# Side-chain choices in a minibinder for an enterococcal DUF3850 protein

The target, a DUF3850 domain-containing protein from Enterococcus sp. 9E7_DIV0242: MSLTKKLGERRVHQLKTDPEWFKDARRGVKKFEIRSNDRDFCKGDIVILEEYNRETKEYSGESIIVEVIYICDFEQKHNNIVFGFEKLYHCTGLTAI

The starting binder, 87 residues long: NVKFTLEEVIKIIREMLRRAKEEGLKVEVRVYEDGIELSFYGNDGDKYYIKIVFDPDGDEVKVNASPGPSKAFAIYLLLLIKKFMKQ

This is the structural model for those sequences.
Amino acid sequence: MSLTKKLGERRVHQLKTDPEWFKDARRGVKKFEIRSNDRDFCKGDIVILEEYNRETKEYSGESIIVEVIYICDFEQKHNNIVFGFEKLYHCTGLTAI
Amino acid sequence: NVKFTLEEVIKIIREMLRRAKEEGLKVEVRVYEDGIELSFYGNDGDKYYIKIVFDPDGDEVKVNASPGPSKAFAIYLLLLIKKFMKQ
């Protein structure tokens, strides 16, 4: 089930995150994402960064819940967007089946 | 340390009950020193379960949730906790 639906008045997005980038986000060093803007990311949206191994096609079961606090498309390639975020929780056990 | 005040717990439970009612579910809530446990019951005997346990500092969370809508409820619960809780 996709969590792109609203929770209250906030939209929620689930994003697969490569293990190396997930580690940097978990440590608090990486506070932004560069993504195709096919999901119309907005300030105030909630994003679930889910650790996903593309070789094994498996989720680790770890995730980070973040809030989008900044949006920028300056100097980006076509239809790309940068969003800055604030970490709310590091979770285990929250990933989809 | 994560500590729930009675006022915060009541607000969180009230919102969880309201949201569960919108989905046609009854809910039972148990509150522990370090977490919250919810059991949801559907009219057809469907049963869903969430347990959330915080580390002592409250930044890391272990979530145990049954498949189905439980995941959305767990996220909602965590957002309510962030909204209503203070250090």

The binder meets its target in two main ways. Its fourth strand and the preceding loop lie alongside a target strand, with binder D59, V61 and V63 making backbone hydrogen bonds to target H90 and T92. Its second helix covers a largely hydrophobic surface that includes target L3, L7, I46, I48, L88, Y89 and L94.

Every structure and binding outcome here is computed, not measured. Each variant is made from, and compared with, the best design so far, called the template. Substitutions always refer to binder positions.

## The helices and the target's N-terminal region

What does E to Q at position 23 do to the predicted interaction with the target?

It loosens it greatly. Binder E23, in the first helix, has no lasting contact with the target, yet with a neutral glutamine there the complex can no longer be modelled reliably. The contacts do not explain the loss, and the starting design remains the template.

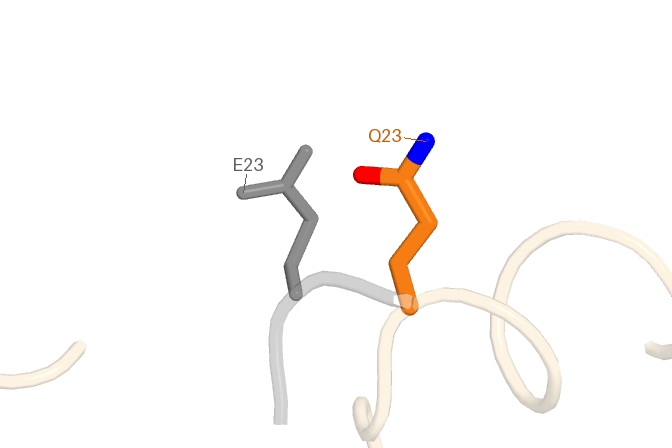
E to Q at position 23, with the old side chain gray and the new one orange; target residues, blue in these close-ups, are too distant to appear here. Here and below, any dashes link polar atoms that lie close in one sampled model; the text counts only contacts that most of the models share.

Does A to F at position 72 tend to improve or spoil predicted binding?

It tends to improve it. In the second helix, the small alanine only grazes target L3, whereas phenylalanine rests against both L3 and Q14. The ring probably covers surface that a methyl group cannot reach. F72 joins the template.

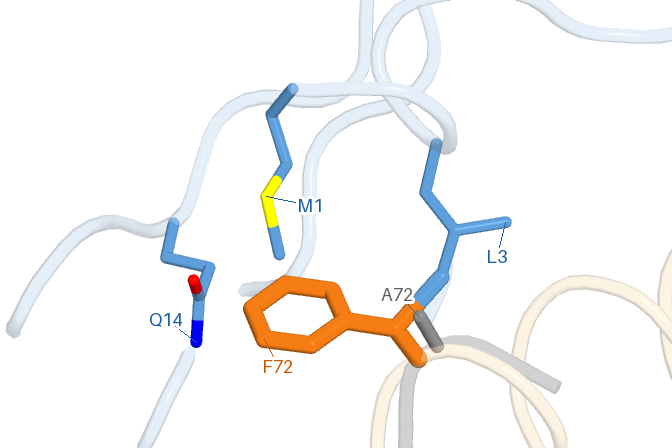
A to F at position 72, with target M1, L3 and Q14.

If the binder carried E to I at position 15, would its predicted binding get stronger?

No, it would stay about the same. Neither side chain at this first-helix position keeps in touch with the target, so trading charge for hydrophobicity presumably matters little. Binder E60 settles against target H90 without evident benefit, and the template is unchanged.

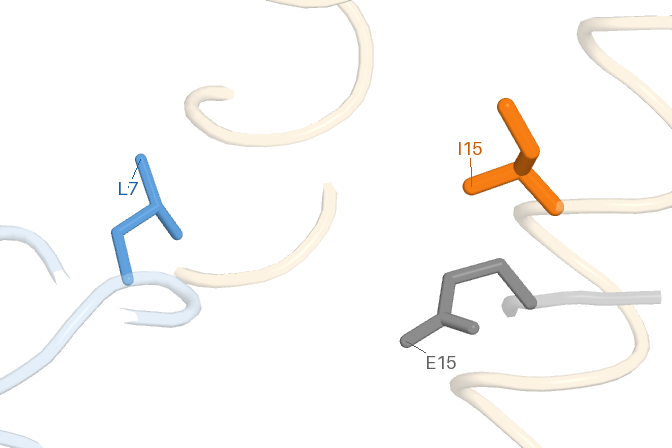
E to I at position 15, with target L7.

## The paired strands and the helix beside them

Does E to D at position 60 impair predicted binding?

No, it improves it. Both acidic side chains, on the fourth strand, merely brush target H90, so the local contacts offer no explanation. Farther along, binder A65 and K71 now meet target I97, and K71 hydrogen-bonds to its backbone, which suggests an indirect effect. D60 is carried forward.

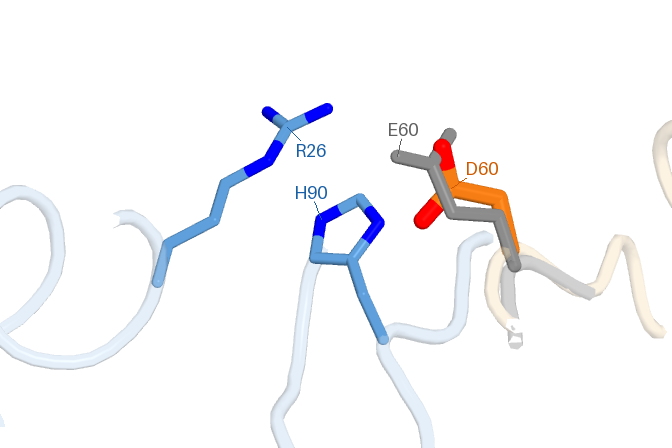
E to D at position 60, with target R26 and H90.

What is the net effect on predicted binding of V to F at position 63?

A net loss. Valine, on the fourth strand, touches target L94. Phenylalanine also reaches C91, G93 and I97 and keeps the backbone bond to T92. However, binder K71 loses its hydrogen bond to target I97, and binder I75 leaves target L94. The ring may gain its contacts at its neighbours' expense. The template keeps valine.

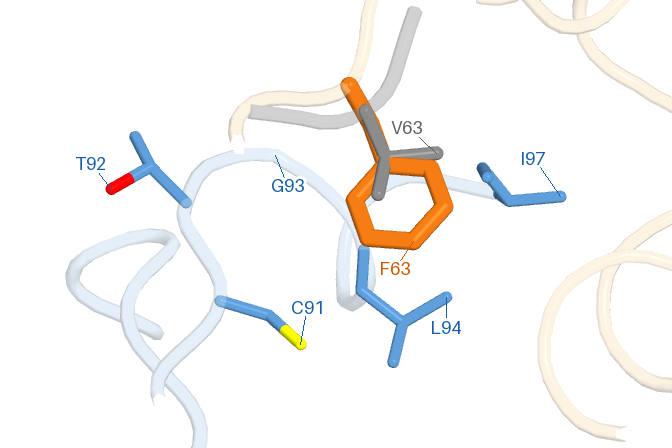
V to F at position 63, with target C91, T92, G93, L94 and I97.

What do R to V at position 19 and K to H at position 82 together do to the predicted interaction?

They tighten it. In the first helix, R19 skims target K6, while valine makes no persistent contact. In the second, histidine preserves lysine's contacts with target L88 and Y89 but lacks its hydrogen bond to the L88 backbone.

Elsewhere, binder E23 forms a salt bridge with target K6, binder K71 trades its hydrogen bond to target I97 for one to Q14, and binder L78 reaches target I65. Removing a positive charge near K6 may help, but neither substitution can be credited separately. Both enter the template.

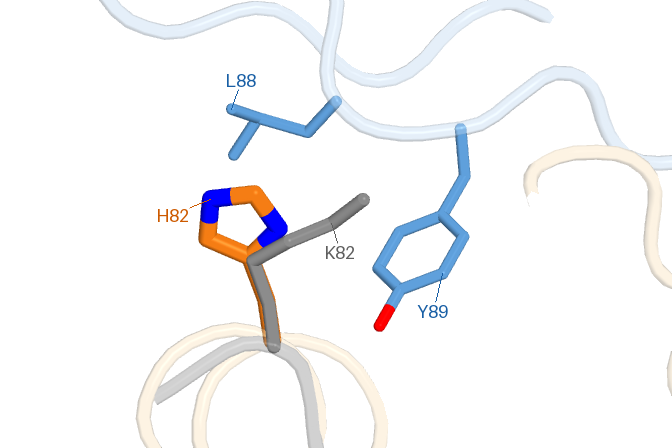
K to H at position 82, with target L88 and Y89.

Is Y to F at position 76 expected to improve binding or spoil it?

It is expected to spoil it. Both rings lean on target L7 from the second helix, and they differ only by a hydroxyl. That group seems useful, although no lost contact shows why. Tyrosine stays.

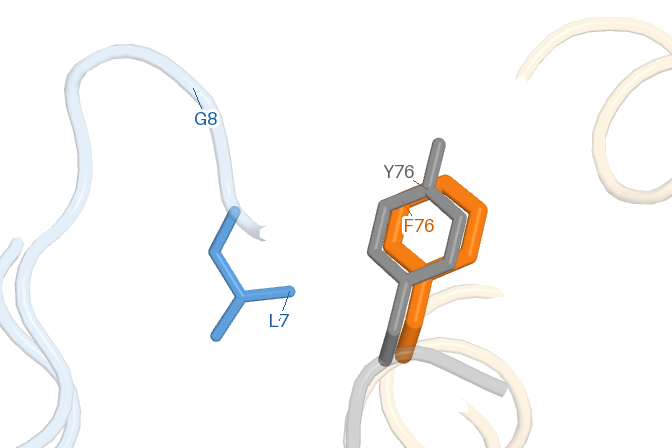
Y to F at position 76, with target L7 and G8.

## Around target Y89 and C91

Would L to M at position 78 make the predicted binding stronger?

No, it would weaken instead. Leucine, in the second helix, sits against target I65 and Y89, and its backbone hydrogen-bonds to Y89. Methionine keeps all this and extends to C91 and L94. Leucine's branched, less flexible shape may suit the space better than a longer reach does, and it stays in the template.

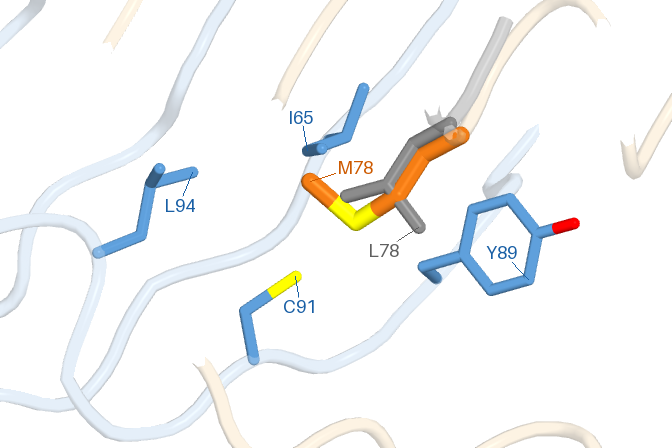
L to M at position 78, with target I65, Y89, C91 and L94.

With V19 and H82 now in the template, does V to F at position 63 impair predicted binding?

No, binding is left about as it was. The ring again adds target C91, G93 and I97 to valine's contacts. Binder F72 gains target V12 and binder H82 hydrogen-bonds to target Y89, but binder L78 loses that kind of bond and the salt bridge from binder E23 disappears. Gains and losses appear to cancel, and valine is retained.

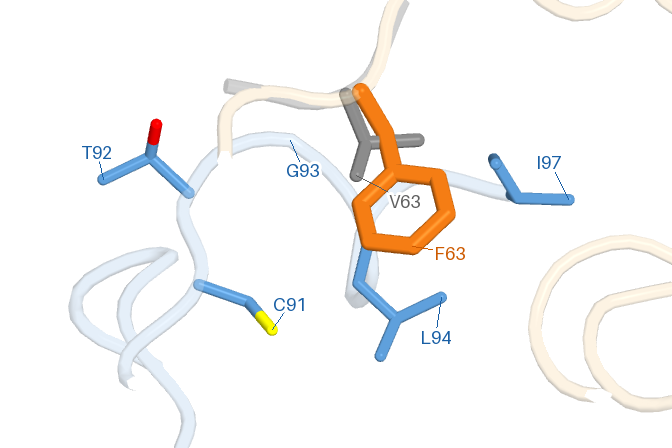
V to F at position 63, with target C91, T92, G93, L94 and I97.

What is the net effect on predicted binding when the template takes L to E at position 78?

A large net loss. Leucine's contacts with target I65 and Y89 give way to a model with no dependable placement of the binder. Burying a carboxylate among these largely nonpolar side chains would be costly, which is the likely cause. The variant is dropped.

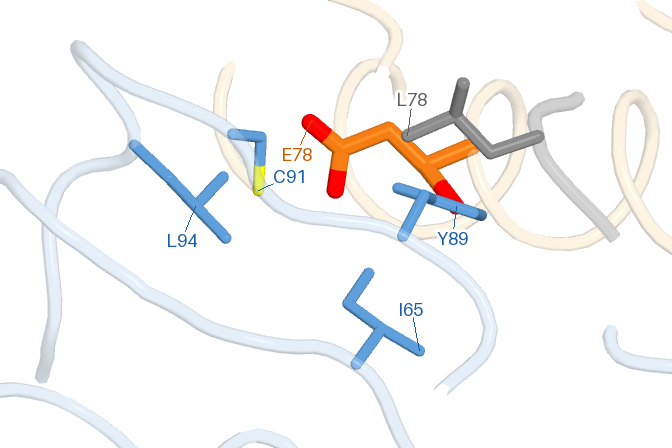
L to E at position 78, with target I65, Y89, C91 and L94.

How does the predicted interaction respond to E to Q at position 23 combined with L to M at position 78?

It loosens. Binder E23 touches target L3 and pairs with K6, while the uncharged glutamine gives up both and touches M1. Methionine again spreads to target C91 and L94, and binder K71 loses its bond to target Q14. Since methionine alone is already unfavorable, the share due to Q23 is unclear. Neither is kept.

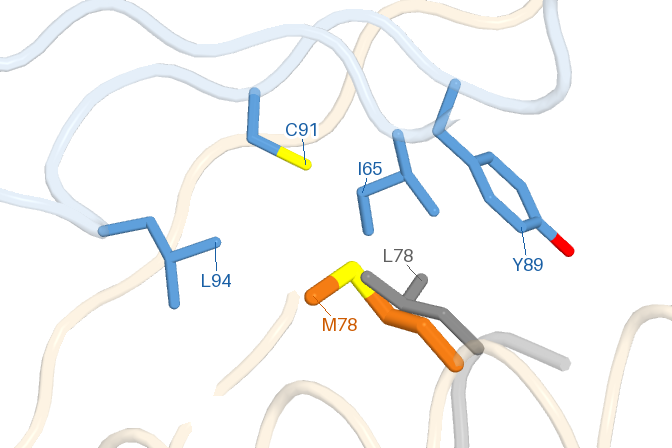
L to M at position 78, with target I65, Y89, C91 and L94.

Does V to I at position 61 tend to improve or spoil binding in the model?

It tends to spoil it, severely. On the fourth strand, both residues contact target Y89 and C91 and make backbone bonds to H90 and T92. Binder D59 and D60 gain polar contacts, but binder F54 comes away from target Y89, and the links from binder E23 and K71 to target K6 and Q14 break. Even one extra carbon may be too much for this snug position. Valine stays.

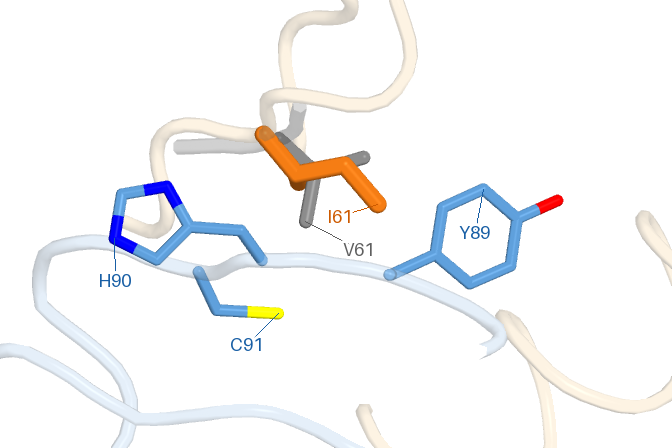
V to I at position 61, with target Y89, H90 and C91.

If the binder carried K to Q at position 62 and L to M at position 78, would its predicted binding get stronger?

No, it would become much weaker. Lysine and glutamine, on the fourth strand, both make only marginal contact with target T92. Methionine adds target C91 and L94 as before, and binder K71 loses its bond to target Q14. The loss exceeds that with methionine alone, hinting that Q62 adds a penalty the contacts do not explain. The template stands.

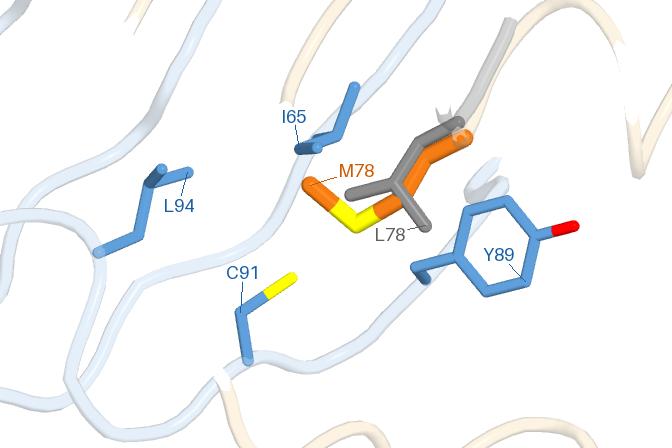
L to M at position 78, with target I65, Y89, C91 and L94.

## The ends of the binder's fourth strand

Does D to E at position 59 impair predicted binding?

No, binding is left intact, with no notable gain. This loop residue holds target H90 through its backbone, which probably explains why a longer acidic side chain is tolerated. Binder K71 loses its bond to target Q14 at no apparent cost. The template keeps aspartate.

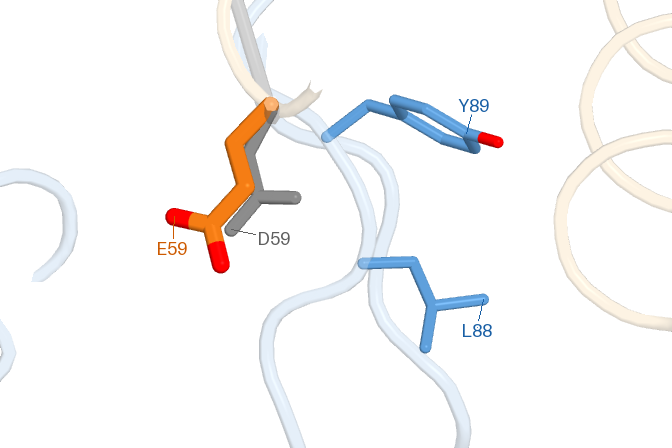
D to E at position 59, with target L88 and Y89.

What net effect does A to Y at position 65 have on predicted binding?

A net loss. Alanine, on the fourth strand, touches target I97. Tyrosine instead lies against L94 and hydrogen-bonds to the T95 backbone, as binder K71 now does too, while binder E23 loses its salt bridge. The bulky ring may displace the target's C-terminal tail from a better arrangement. Alanine is retained.

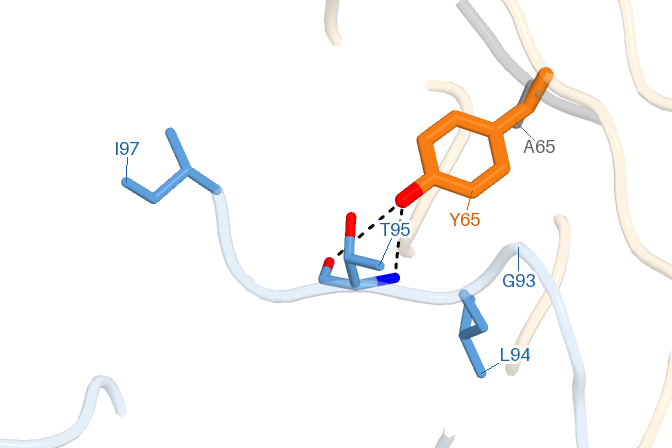
A to Y at position 65, with target G93, L94, T95 and I97.

## The face of the second helix

What do L to S at position 78 and I to V at position 81 do to the predicted interaction?

They loosen it greatly. In the template, L78 lies against target I65 and Y89, and I81 just reaches Y89. With both shortened, no trustworthy complex emerges. A small polar serine plausibly leaves the hydrophobic patch uncovered, but the valine's part cannot be separated out. Both are discarded.

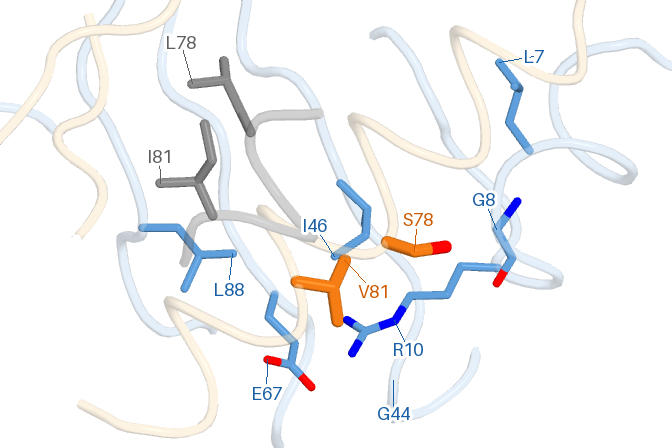
L to S at position 78 and I to V at position 81, laid onto the template's pose, with target L7, G8, R10, G44, I46, E67 and L88.

Does I to A at position 75 tend to improve or spoil predicted binding?

It tends to improve it, by a wide margin. Isoleucine contacts target I48 and L94, whereas alanine contacts I48 and I65, and the binder shifts on the target. Binder V63 gains target C91, binder K71 gains target I48, and binder E23 switches its salt bridge from target K6 to K5. Binder L78 gives up target I65 and its hydrogen bond to Y89.

The larger side chain has probably been propping the helix away from a better seat. A75 becomes part of the template.

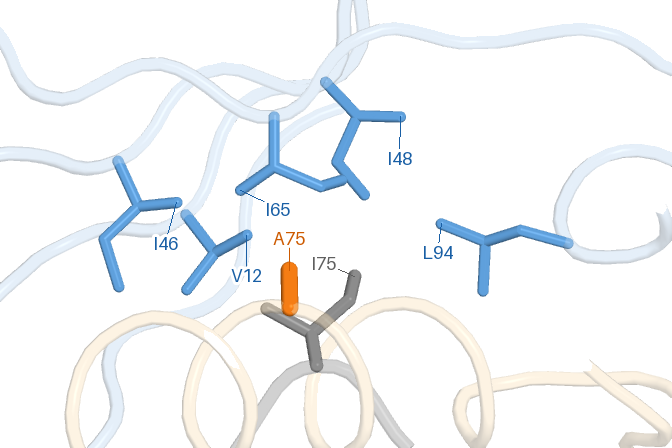
I to A at position 75, with target V12, I46, I48, I65 and L94.

With A75 in place, would V to F at position 63 strengthen predicted binding?

No, it would weaken it drastically. Valine now fits against target C91 and L94 while its backbone bonds to T92, and with phenylalanine the binder finds no convincing position. The shifted interface may leave less room for a ring that brought no benefit in earlier templates either. Valine stays.

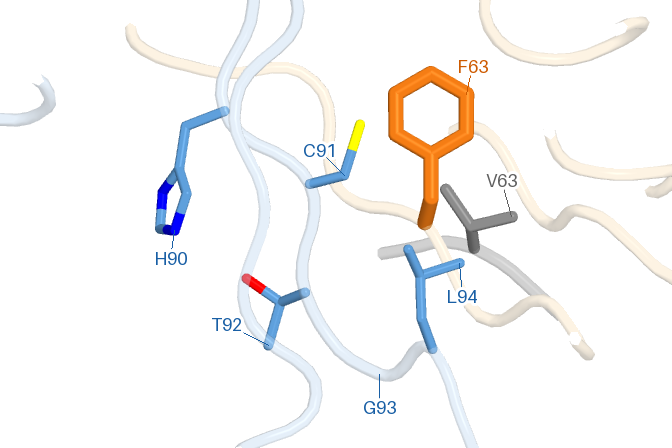
V to F at position 63, with target H90, C91, T92, G93 and L94.

## The assembled interface

The best design combines V19, D60, F72, A75 and H82. It has a confidently modelled interface and is predicted to bind far better than the starting design.

Its sequence: NVKFTLEEVIKIIREMLRVAKEEGLKVEVRVYEDGIELSFYGNDGDKYYIKIVFDPDGDDVKVNASPGPSKFFAAYLLLLIHKFMKQ

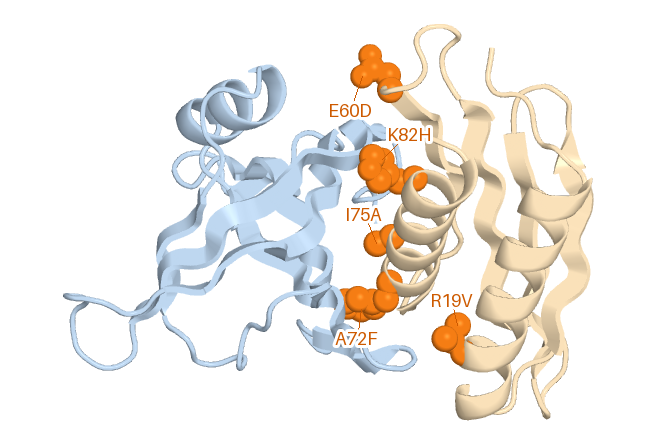
The whole final complex, with the target pale blue, the binder pale orange and the side chains that differ from the start as orange spheres.

The predictions favor a binder whose strand pairs with target H90 and T92 through backbone bonds from positions 59, 61 and 63. Compact valines suit 61 and 63, beside target Y89, C91 and L94. Alanine is preferred to tyrosine at 65, and aspartate to glutamate at 60, while either acid serves at 59.

On the second helix, they favor matching size to the available space. Position 72 takes a large aromatic ring, which in the best design spans target M1, L3, T4, K5, V12 and Q14. Position 75 takes a small alanine against target I48 and I65. Tyrosine at 76 meets target L7, R10 and I46, and leucine at 78 meets Y89. Binder L79 and H82 cover target L88, with H82 also hydrogen-bonding to E86.

Complementary charges surround this core: binder E23 with target K5, binder K71 with target E50, and binder K83 with target E67, although K83 also lies near the like-charged target R10. Of these binder positions, only 23 is varied, and glutamate is favored there.

The predictions argue against extra bulk at 61, 63, 65 and 75, losing the hydroxyl at 76, and methionine or a charged or polar residue at 78. On this surface, they appear to reward a close fit of strand and helix more than a side chain that simply touches more of the target.